Tuning a minibinder against a Mesorhizobium DUF2958 protein

The surface this binder covers is a patch of largely hydrophobic beta strands, bordered by a short helix and several loops. It belongs to a DUF2958 domain-containing protein from Mesorhizobium, and the sequence used may be just one domain of that protein.

Target sequence: MIPIAQMEKLLENGRASAERGRSLDHFPVVRIISLDTGSEWLLSERSPHNDMLAFGAFFPGDGSVPLMGWVSIPGLIYNRSRAGRLLDFDPDYRPSKPIGAIAPEVRFVGEIPSKP

Starting binder, a 64-residue helical minibinder: MTLKEMFLEVAEEVNKENGFPEEFKYQLLMNMGGGPSGSKDKTDEETRKEIREFVLDLVKIFKQ

Predicted starting complex, target first:
Amino acid sequence: MIPIAQMEKLLENGRASAERGRSLDHFPVVRIISLDTGSEWLLSERSPHNDMLAFGAFFPGDGSVPLMGWVSIPGLIYNRSRAGRLLDFDPDYRPSKPIGAIAPEVRFVGEIPSKP
Amino acid sequence: MTLKEMFLEVAEEVNKENGFPEEFKYQLLMNMGGGPSGSKDKTDEETRKEIREFVLDLVKIFKQ
Repeated sequence: MIPIAQMEKLLENGRASAERGRSLDHFPVVRIISLDTGSEWLLSERSPHNDMLAFGAFFPGDGSVPLMGWVSIPGLIYNRSRAGRLLDFDPDYRPSKPIGAIAPEVRFVGEIPSKP
Repeated sequence: MTLKEMFLEVAEEVNKENGFPEEFKYQLLMNMGGGPSGSKDKTDEETRKEIREFVLDLVKIFKQ
């Protein structure tokens, strides 16, 4: 699924943001795409307080405004569907700019966890 | 009804039952693509039940 090195990088970024008390404008680490719908997730952090949560941008692919906030990593990567699902990790993803520059107009949803 | 609309309806029901803020449904929506999709072999009722189970699992993870 997601490589261990990318999972650790997400957590490193999450720790940096937690030390600052706010999400920093990190480069995205993980890109996930839905081959069915064209939805896309760009994940940049993983919470040091709940390491099952990642922070990033979600692009629905239906023309609606992208969302930025926390997602459940198990909720994305566990194949829970009895019908096939086509989510793919982009192993060649090489971002050239921070997540805020990639998705400058997002709707923030939920709070960034600062403490349990 | 679209899958997104059905997902949001179920998320709203779960939020109301638990006293969560209405905007939490959009937090849940960010995970929709990892959850169940409808199929030709399932009724809308069956799909909603699968979505509800998925949403309840998300809530457990988010509220740890």

Nothing here comes from experiment: both the structures and the effects on binding are computed predictions. Each round makes one edit to the reference, meaning the best design so far, which at first is the starting binder.

Round 1. The edit Tyr26Phe removes the hydroxyl from a ring in the binder's second helix that rests against target Val109. The predicted affinity trails that of the reference, so Tyr26 stays. The new ring touches both Val109 and Arg107, while binder Asn31 loses its side-on contact with target Ser72. The hydroxyl may suit this partly polar edge, but the contacts offer no clear explanation.

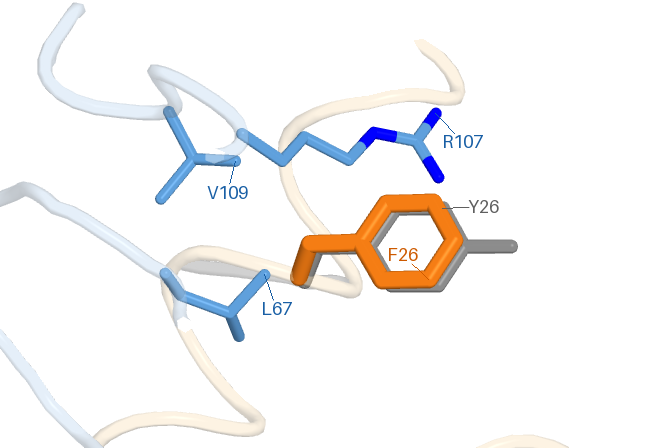
Tyr26Phe beside target Leu67, Arg107 and Val109, with the old side chain in gray, the new one in orange and target residues in blue. The close-ups each come from a single predicted structure, whose polar contacts are dashed; the text counts only contacts that most of the models share.

Round 2. Met30Gln changes a second-helix residue that lies across target Phe58, Leu67, Met68, Gly69, Val71 and Val109, with its backbone hydrogen-bonded to Trp41. In the predicted standings the variant matches the reference, and it is not adopted. Glutamine keeps all of these partners except Met68 and adds a hydrogen bond to the Trp70 backbone. Its similar reach and the new bond probably offset its greater polarity.

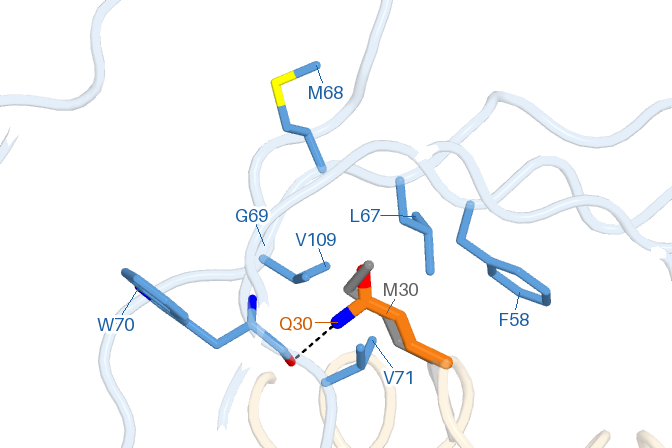
Met30Gln among target Phe58, Leu67, Met68 to Val71, and Val109.

Round 3. Next door, Asn31Leu replaces an amide that sits against target Val71 and Ser72 and hydrogen-bonds to the Ser72 backbone. The calculations indicate that this strongly disfavors the complex, and Asn31 remains. The variant yields no reliable bound structure to inspect. Leucine is close in size but its side chain cannot hydrogen-bond, so it may leave a target backbone group covered without a partner.

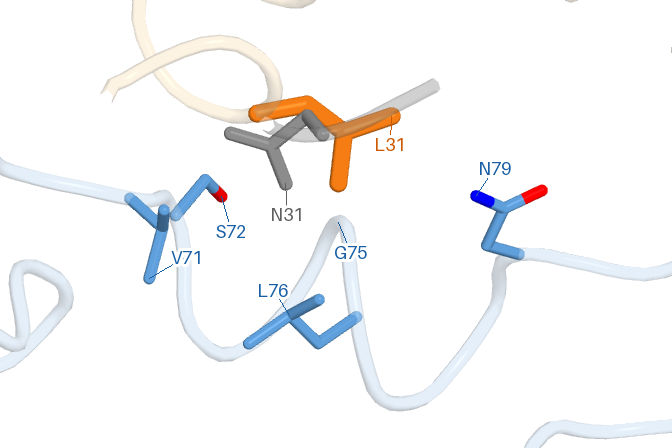
Asn31Leu near target Val71, Ser72, Gly75, Leu76 and Asn79.

Round 4. Leu58Ile reshapes a third-helix side chain that only grazes target Ser72 and Gly75. After this edit, the binder is predicted to hold on about as tightly as the reference, which keeps its leucine. Isoleucine settles against Ser72, while binder Phe62 loses touch with Val71. Either hydrophobic shape seems acceptable here.

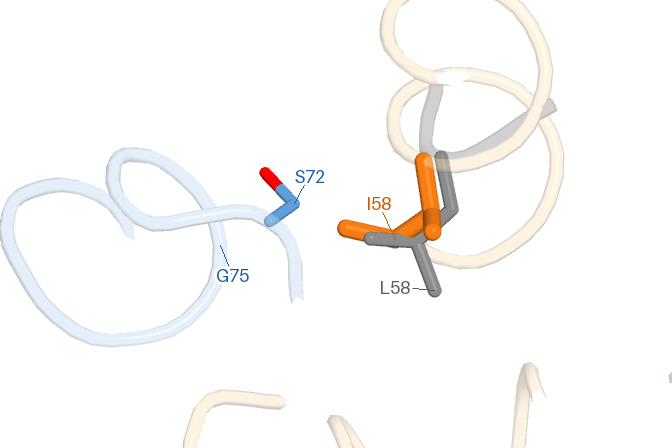
Leu58Ile next to target Ser72 and Gly75.

Round 5. Leu29Tyr puts an aromatic ring in the second helix, where leucine leans on target Leu67. The model expects binding to hold steady, and the reference is unchanged. Tyrosine reaches Phe58 as well as Leu67, but binder Lys4 loses its hydrogen bond to target Ser64, and Asn31 no longer nestles against Ser72. The gain and the losses may cancel.

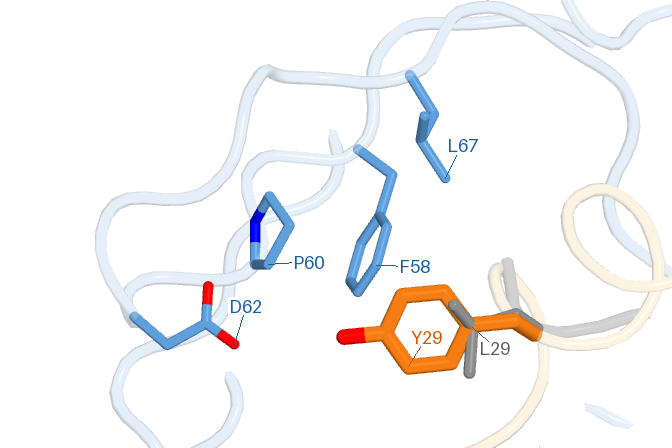
Leu29Tyr with target Phe58, Pro60, Asp62 and Leu67.

Round 6. Lys63Leu changes a residue at the end of the binder's third helix that has no lasting contact with the target. The predicted strength of binding grows, and this variant becomes the reference. Leucine lies against Pro113 and Lys115 in the target's C-terminal tail. A proline ring and the carbon stem of a lysine both offer nonpolar surface, and removing a positive charge near Lys115 may help too.

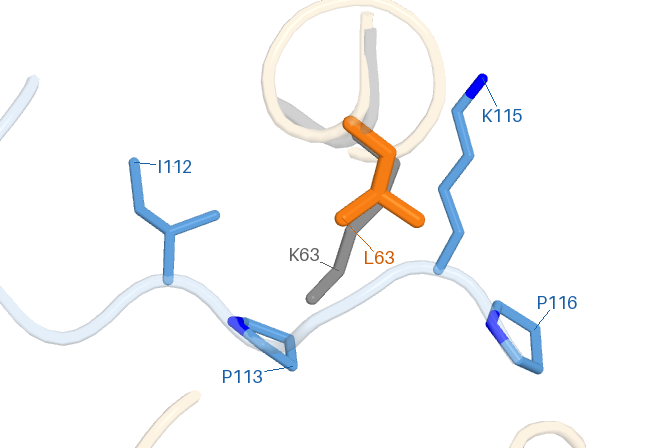
Lys63Leu alongside target Ile112, Pro113, Lys115 and Pro116.

Round 7. Met30Leu puts a branched side chain where methionine spans the target strands, from Phe58 and Leu67 through Val71, and reaches Val109. The computed affinity falls short of the reference's, so methionine is kept. Leucine misses Met68 and Val109. Binder Asn31 gains a hydrogen bond to the Trp70 backbone, but contacts between binder Leu29 and target Leu67, Asn31 and Ser72, and Ile61 and Pro74 drop away. Since glutamine was tolerated, shape and reach seem to matter more than hydrophobicity alone.

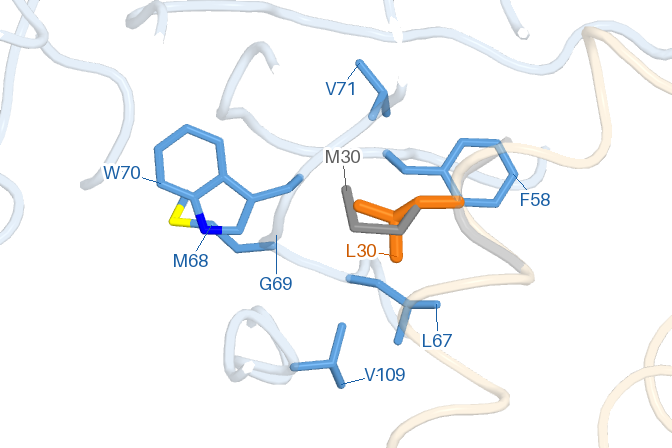
Met30Leu against target Phe58, Leu67, Met68 to Val71, and Val109.

Round 8. Asn18Gly strips the side chain from a first-helix residue that just brushes target Pro116. The variant underperforms the reference by a wide predicted margin and is dropped. Glycine makes no stable contact, and binder Phe20, Pro21 and Phe24 all lose their hold on target Pro113. New contacts, from binder Gln27 to Val109 and from binder Ser37 to target Asp36, do not compensate. Asn18 likely helps shape the end of its helix and the following loop, which glycine could loosen.

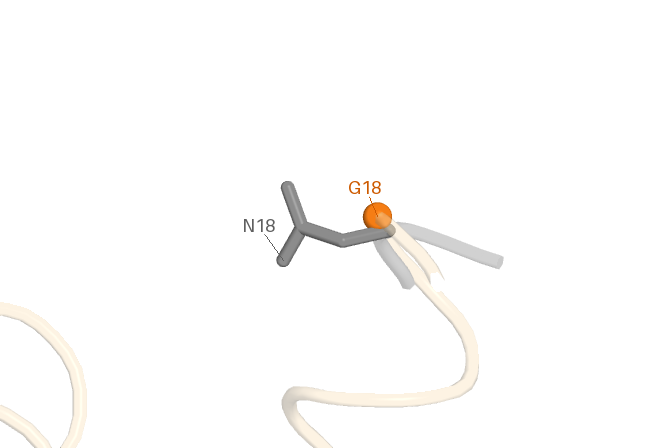
Asn18Gly, with the old binder laid onto the new pose and no target residue close enough to be drawn.

Round 9. Met30Ser sharply shortens the side chain that covers target Phe58, Leu67, Met68, Gly69, Val71 and Val109. By calculation, the complex becomes much less favorable, and Met30 stays. Serine retains the backbone bond to Trp41 and hydrogen-bonds to the Trp70 backbone, but of that hydrophobic patch it touches only Phe58. Binder Gln27 picks up Val109. Glutamine made the same Trp70 bond without a penalty, which suggests that lost coverage is the cost.

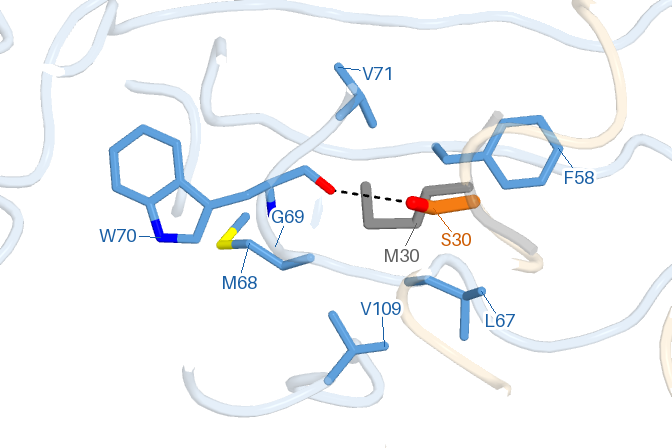
Met30Ser facing target Phe58, Leu67, Met68 to Val71, and Val109.

Round 10. Gln27Thr alters a second-helix residue that lies against target Trp70 and hydrogen-bonds to its backbone. The edited binder is predicted to grip more loosely than the reference, so Gln27 is retained. Threonine bonds to the Val109 backbone instead and leaves Trp70, while binder Leu29 slips off Leu67 and Asn31 loses its close fit with Ser72. Threonine is probably too short to do glutamine's job, and its branching is less comfortable in a helix.

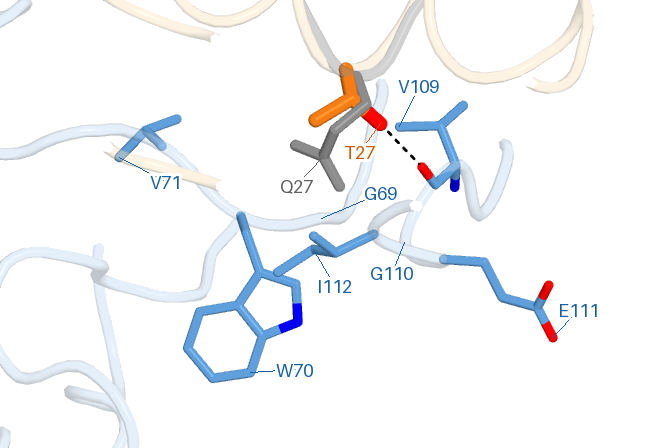
Gln27Thr with target Gly69 to Val71 and Val109 to Ile112.

Round 11. Phe62Tyr adds a hydroxyl to a third-helix ring surrounded by target Leu53, Trp70, Val71 and Ile112. The model expects binding to rise, and the new reference carries both Leu63 and Tyr62. The ring gives up Val71 but keeps its other neighbors, and the residue now hydrogen-bonds to the Trp70 backbone. Elsewhere, binder Gln27 gains Val109 and Asn31 loses some contact with Ser72. The likely benefit is a polar anchor added while most of the aromatic packing survives.

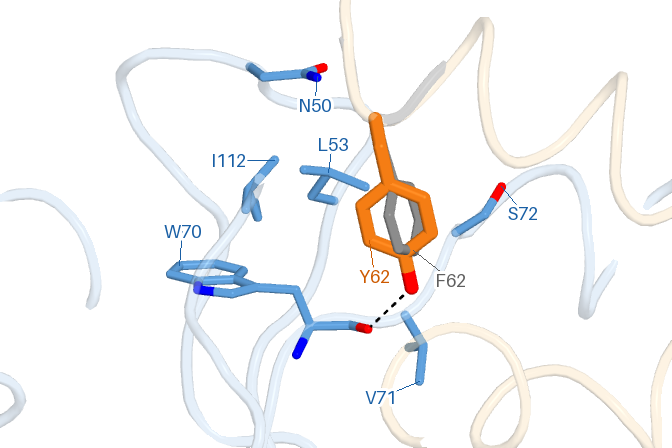
Phe62Tyr among target Asn50, Leu53, Trp70, Val71, Ser72 and Ile112.

Round 12. Glu23Asp shortens a second-helix acid that forms a salt bridge with target Arg107. The predicted binding strength persists, and the reference keeps Glu23. Aspartate makes the same bridge, presumably because the flexible arginine can meet either length.

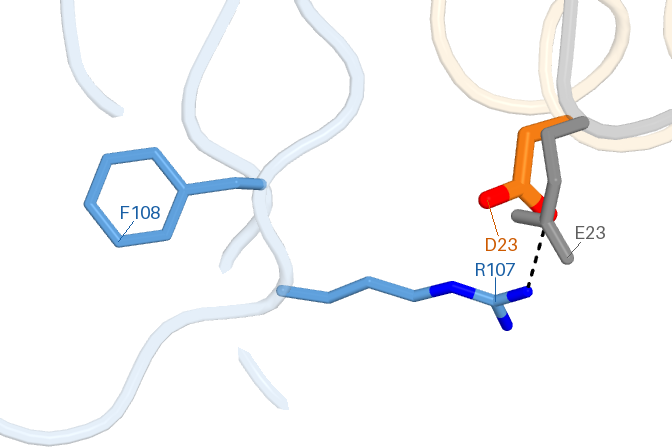
Glu23Asp near target Arg107 and Phe108.

Round 13. Met30Lys brings a positive charge to the side chain lying over target Phe58, Leu67, Met68, Gly69, Val71 and Val109. Its predicted affinity is far below that of the reference, and the edit is discarded. No trustworthy docked arrangement emerges. Lysine has the length, but burying its charge on this hydrophobic patch is probably much costlier than burying glutamine's neutral amide.

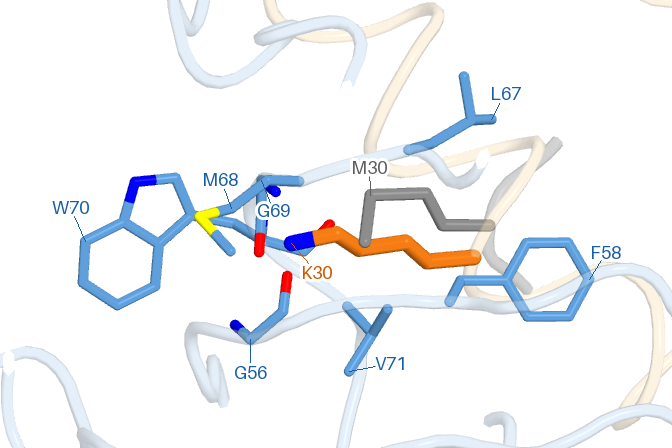
Met30Lys, laid onto the earlier design's pose, with target Gly56, Phe58 and Leu67 to Val71.

Round 14. Leu29Tyr returns, now in a binder carrying Leu63 and Tyr62, where Leu29 still leans on target Leu67. It is predicted to outperform the reference and takes its place. As in round 5, tyrosine spans Phe58 and Leu67, but this time no contacts are lost elsewhere. That may be why the added packing now pays off, though the comparison cannot tell which earlier edit made the difference.

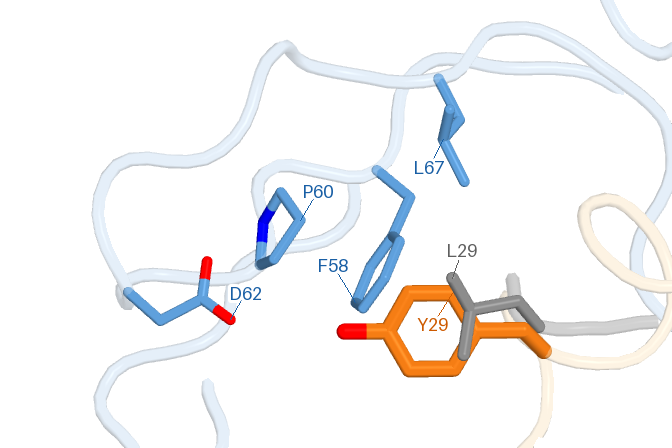
Leu29Tyr in the updated binder, with target Phe58, Pro60, Asp62 and Leu67.

Round 15. Gln27Tyr replaces a residue that by now hydrogen-bonds to the backbones of target Trp70, Val109 and Glu111, and fits against Trp70, Val109 and Gly110. The calculations point to a far less favorable complex, so glutamine stays. The ring lies instead against Leu53, Val71 and Ser72, forming none of those bonds. Binder Tyr62 loses its bond to Trp70, and Phe20 and Phe24 leave Pro113. Binder Tyr26 gains a hydrogen bond to Arg107 and Asn31 regains Ser72, but the bulky ring appears to disrupt more than it supplies.

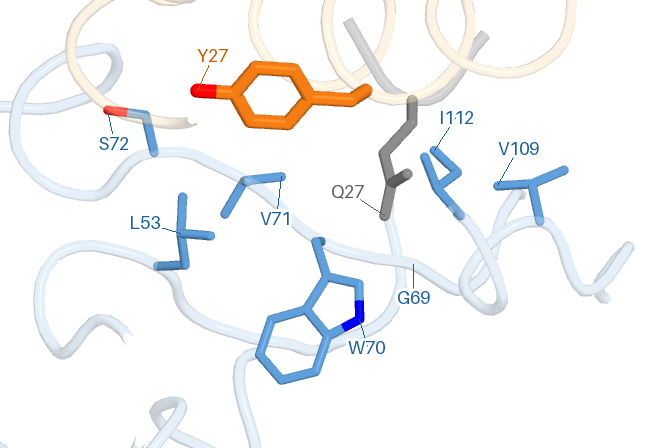
Gln27Tyr with target Leu53, Gly69 to Ser72, Val109 and Ile112.

Round 16. Leu58Lys introduces a charge at the third-helix position that lightly touches target Ser72 and Gly75. The binder is expected to hold on much more loosely than the reference, and Leu58 remains. The model cannot place this variant on the target with confidence. Given that isoleucine was tolerated, the position probably needs a hydrophobic side chain, perhaps to support the binder's own core.

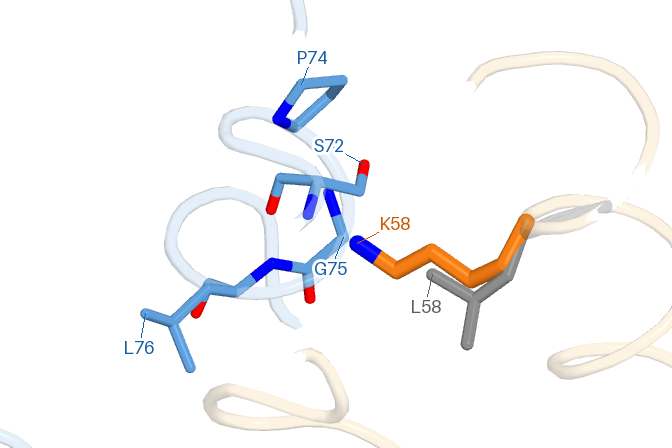
Leu58Lys, laid onto the earlier design's pose, near target Ser72, Pro74, Gly75 and Leu76.

The best design overall is the one from round 14, combining Lys63Leu, Phe62Tyr and Leu29Tyr. It is predicted to bind far better than the starting binder, with a confidently modelled interface.

Final binder: MTLKEMFLEVAEEVNKENGFPEEFKYQLYMNMGGGPSGSKDKTDEETRKEIREFVLDLVKIYLQ

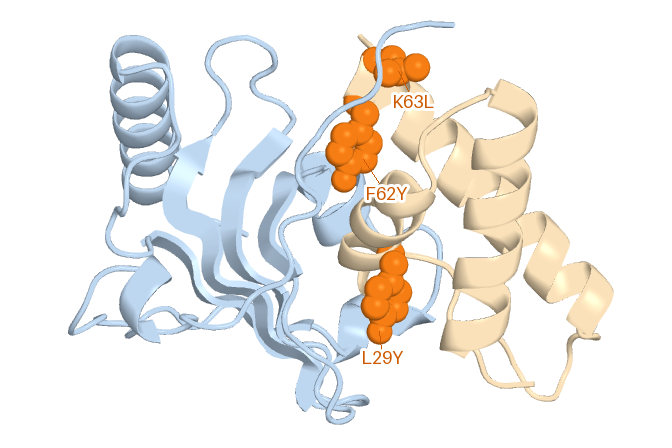
The whole final complex, with the target in pale blue, the binder in pale orange and the side chains that differ from the start as orange spheres.

So what does this target want? The predictions favor a binder that covers its hydrophobic strands while hydrogen-bonding to their exposed backbone. At binder position 30, that means a long, unbranched, uncharged side chain, with methionine and glutamine about equal. Beside it, they favor the amides of Gln27, bonding to target Trp70, Val109 and Glu111, and Asn31, bonding to Ser72. Tyrosine is preferred at 62 for packing plus a bond to Trp70, at 26 beside Arg107 and Val109, and at 29 over Phe58 and Leu67, though that last gain appears only with Leu63 and Tyr62 in place.

Around this center, the predictions favor leucine over lysine at binder position 63, against target Pro113 and Lys115, and accept either acid at 23 opposite Arg107. Binder Phe20, Pro21 and Phe24 also meet Pro113, Lys4 pairs with Asp62, and Phe54, Ile61 and Gln64 cover the Gly75, Pro74 and Asn50 side, though none of these was varied. The changes to avoid, by these predictions, are lysine at 30 or 58, serine or leucine at 30, threonine or tyrosine at 27, leucine at 31 and glycine at 18. Positions 18 and 58 hardly meet the target, yet both appear to matter, possibly by holding the binder in shape.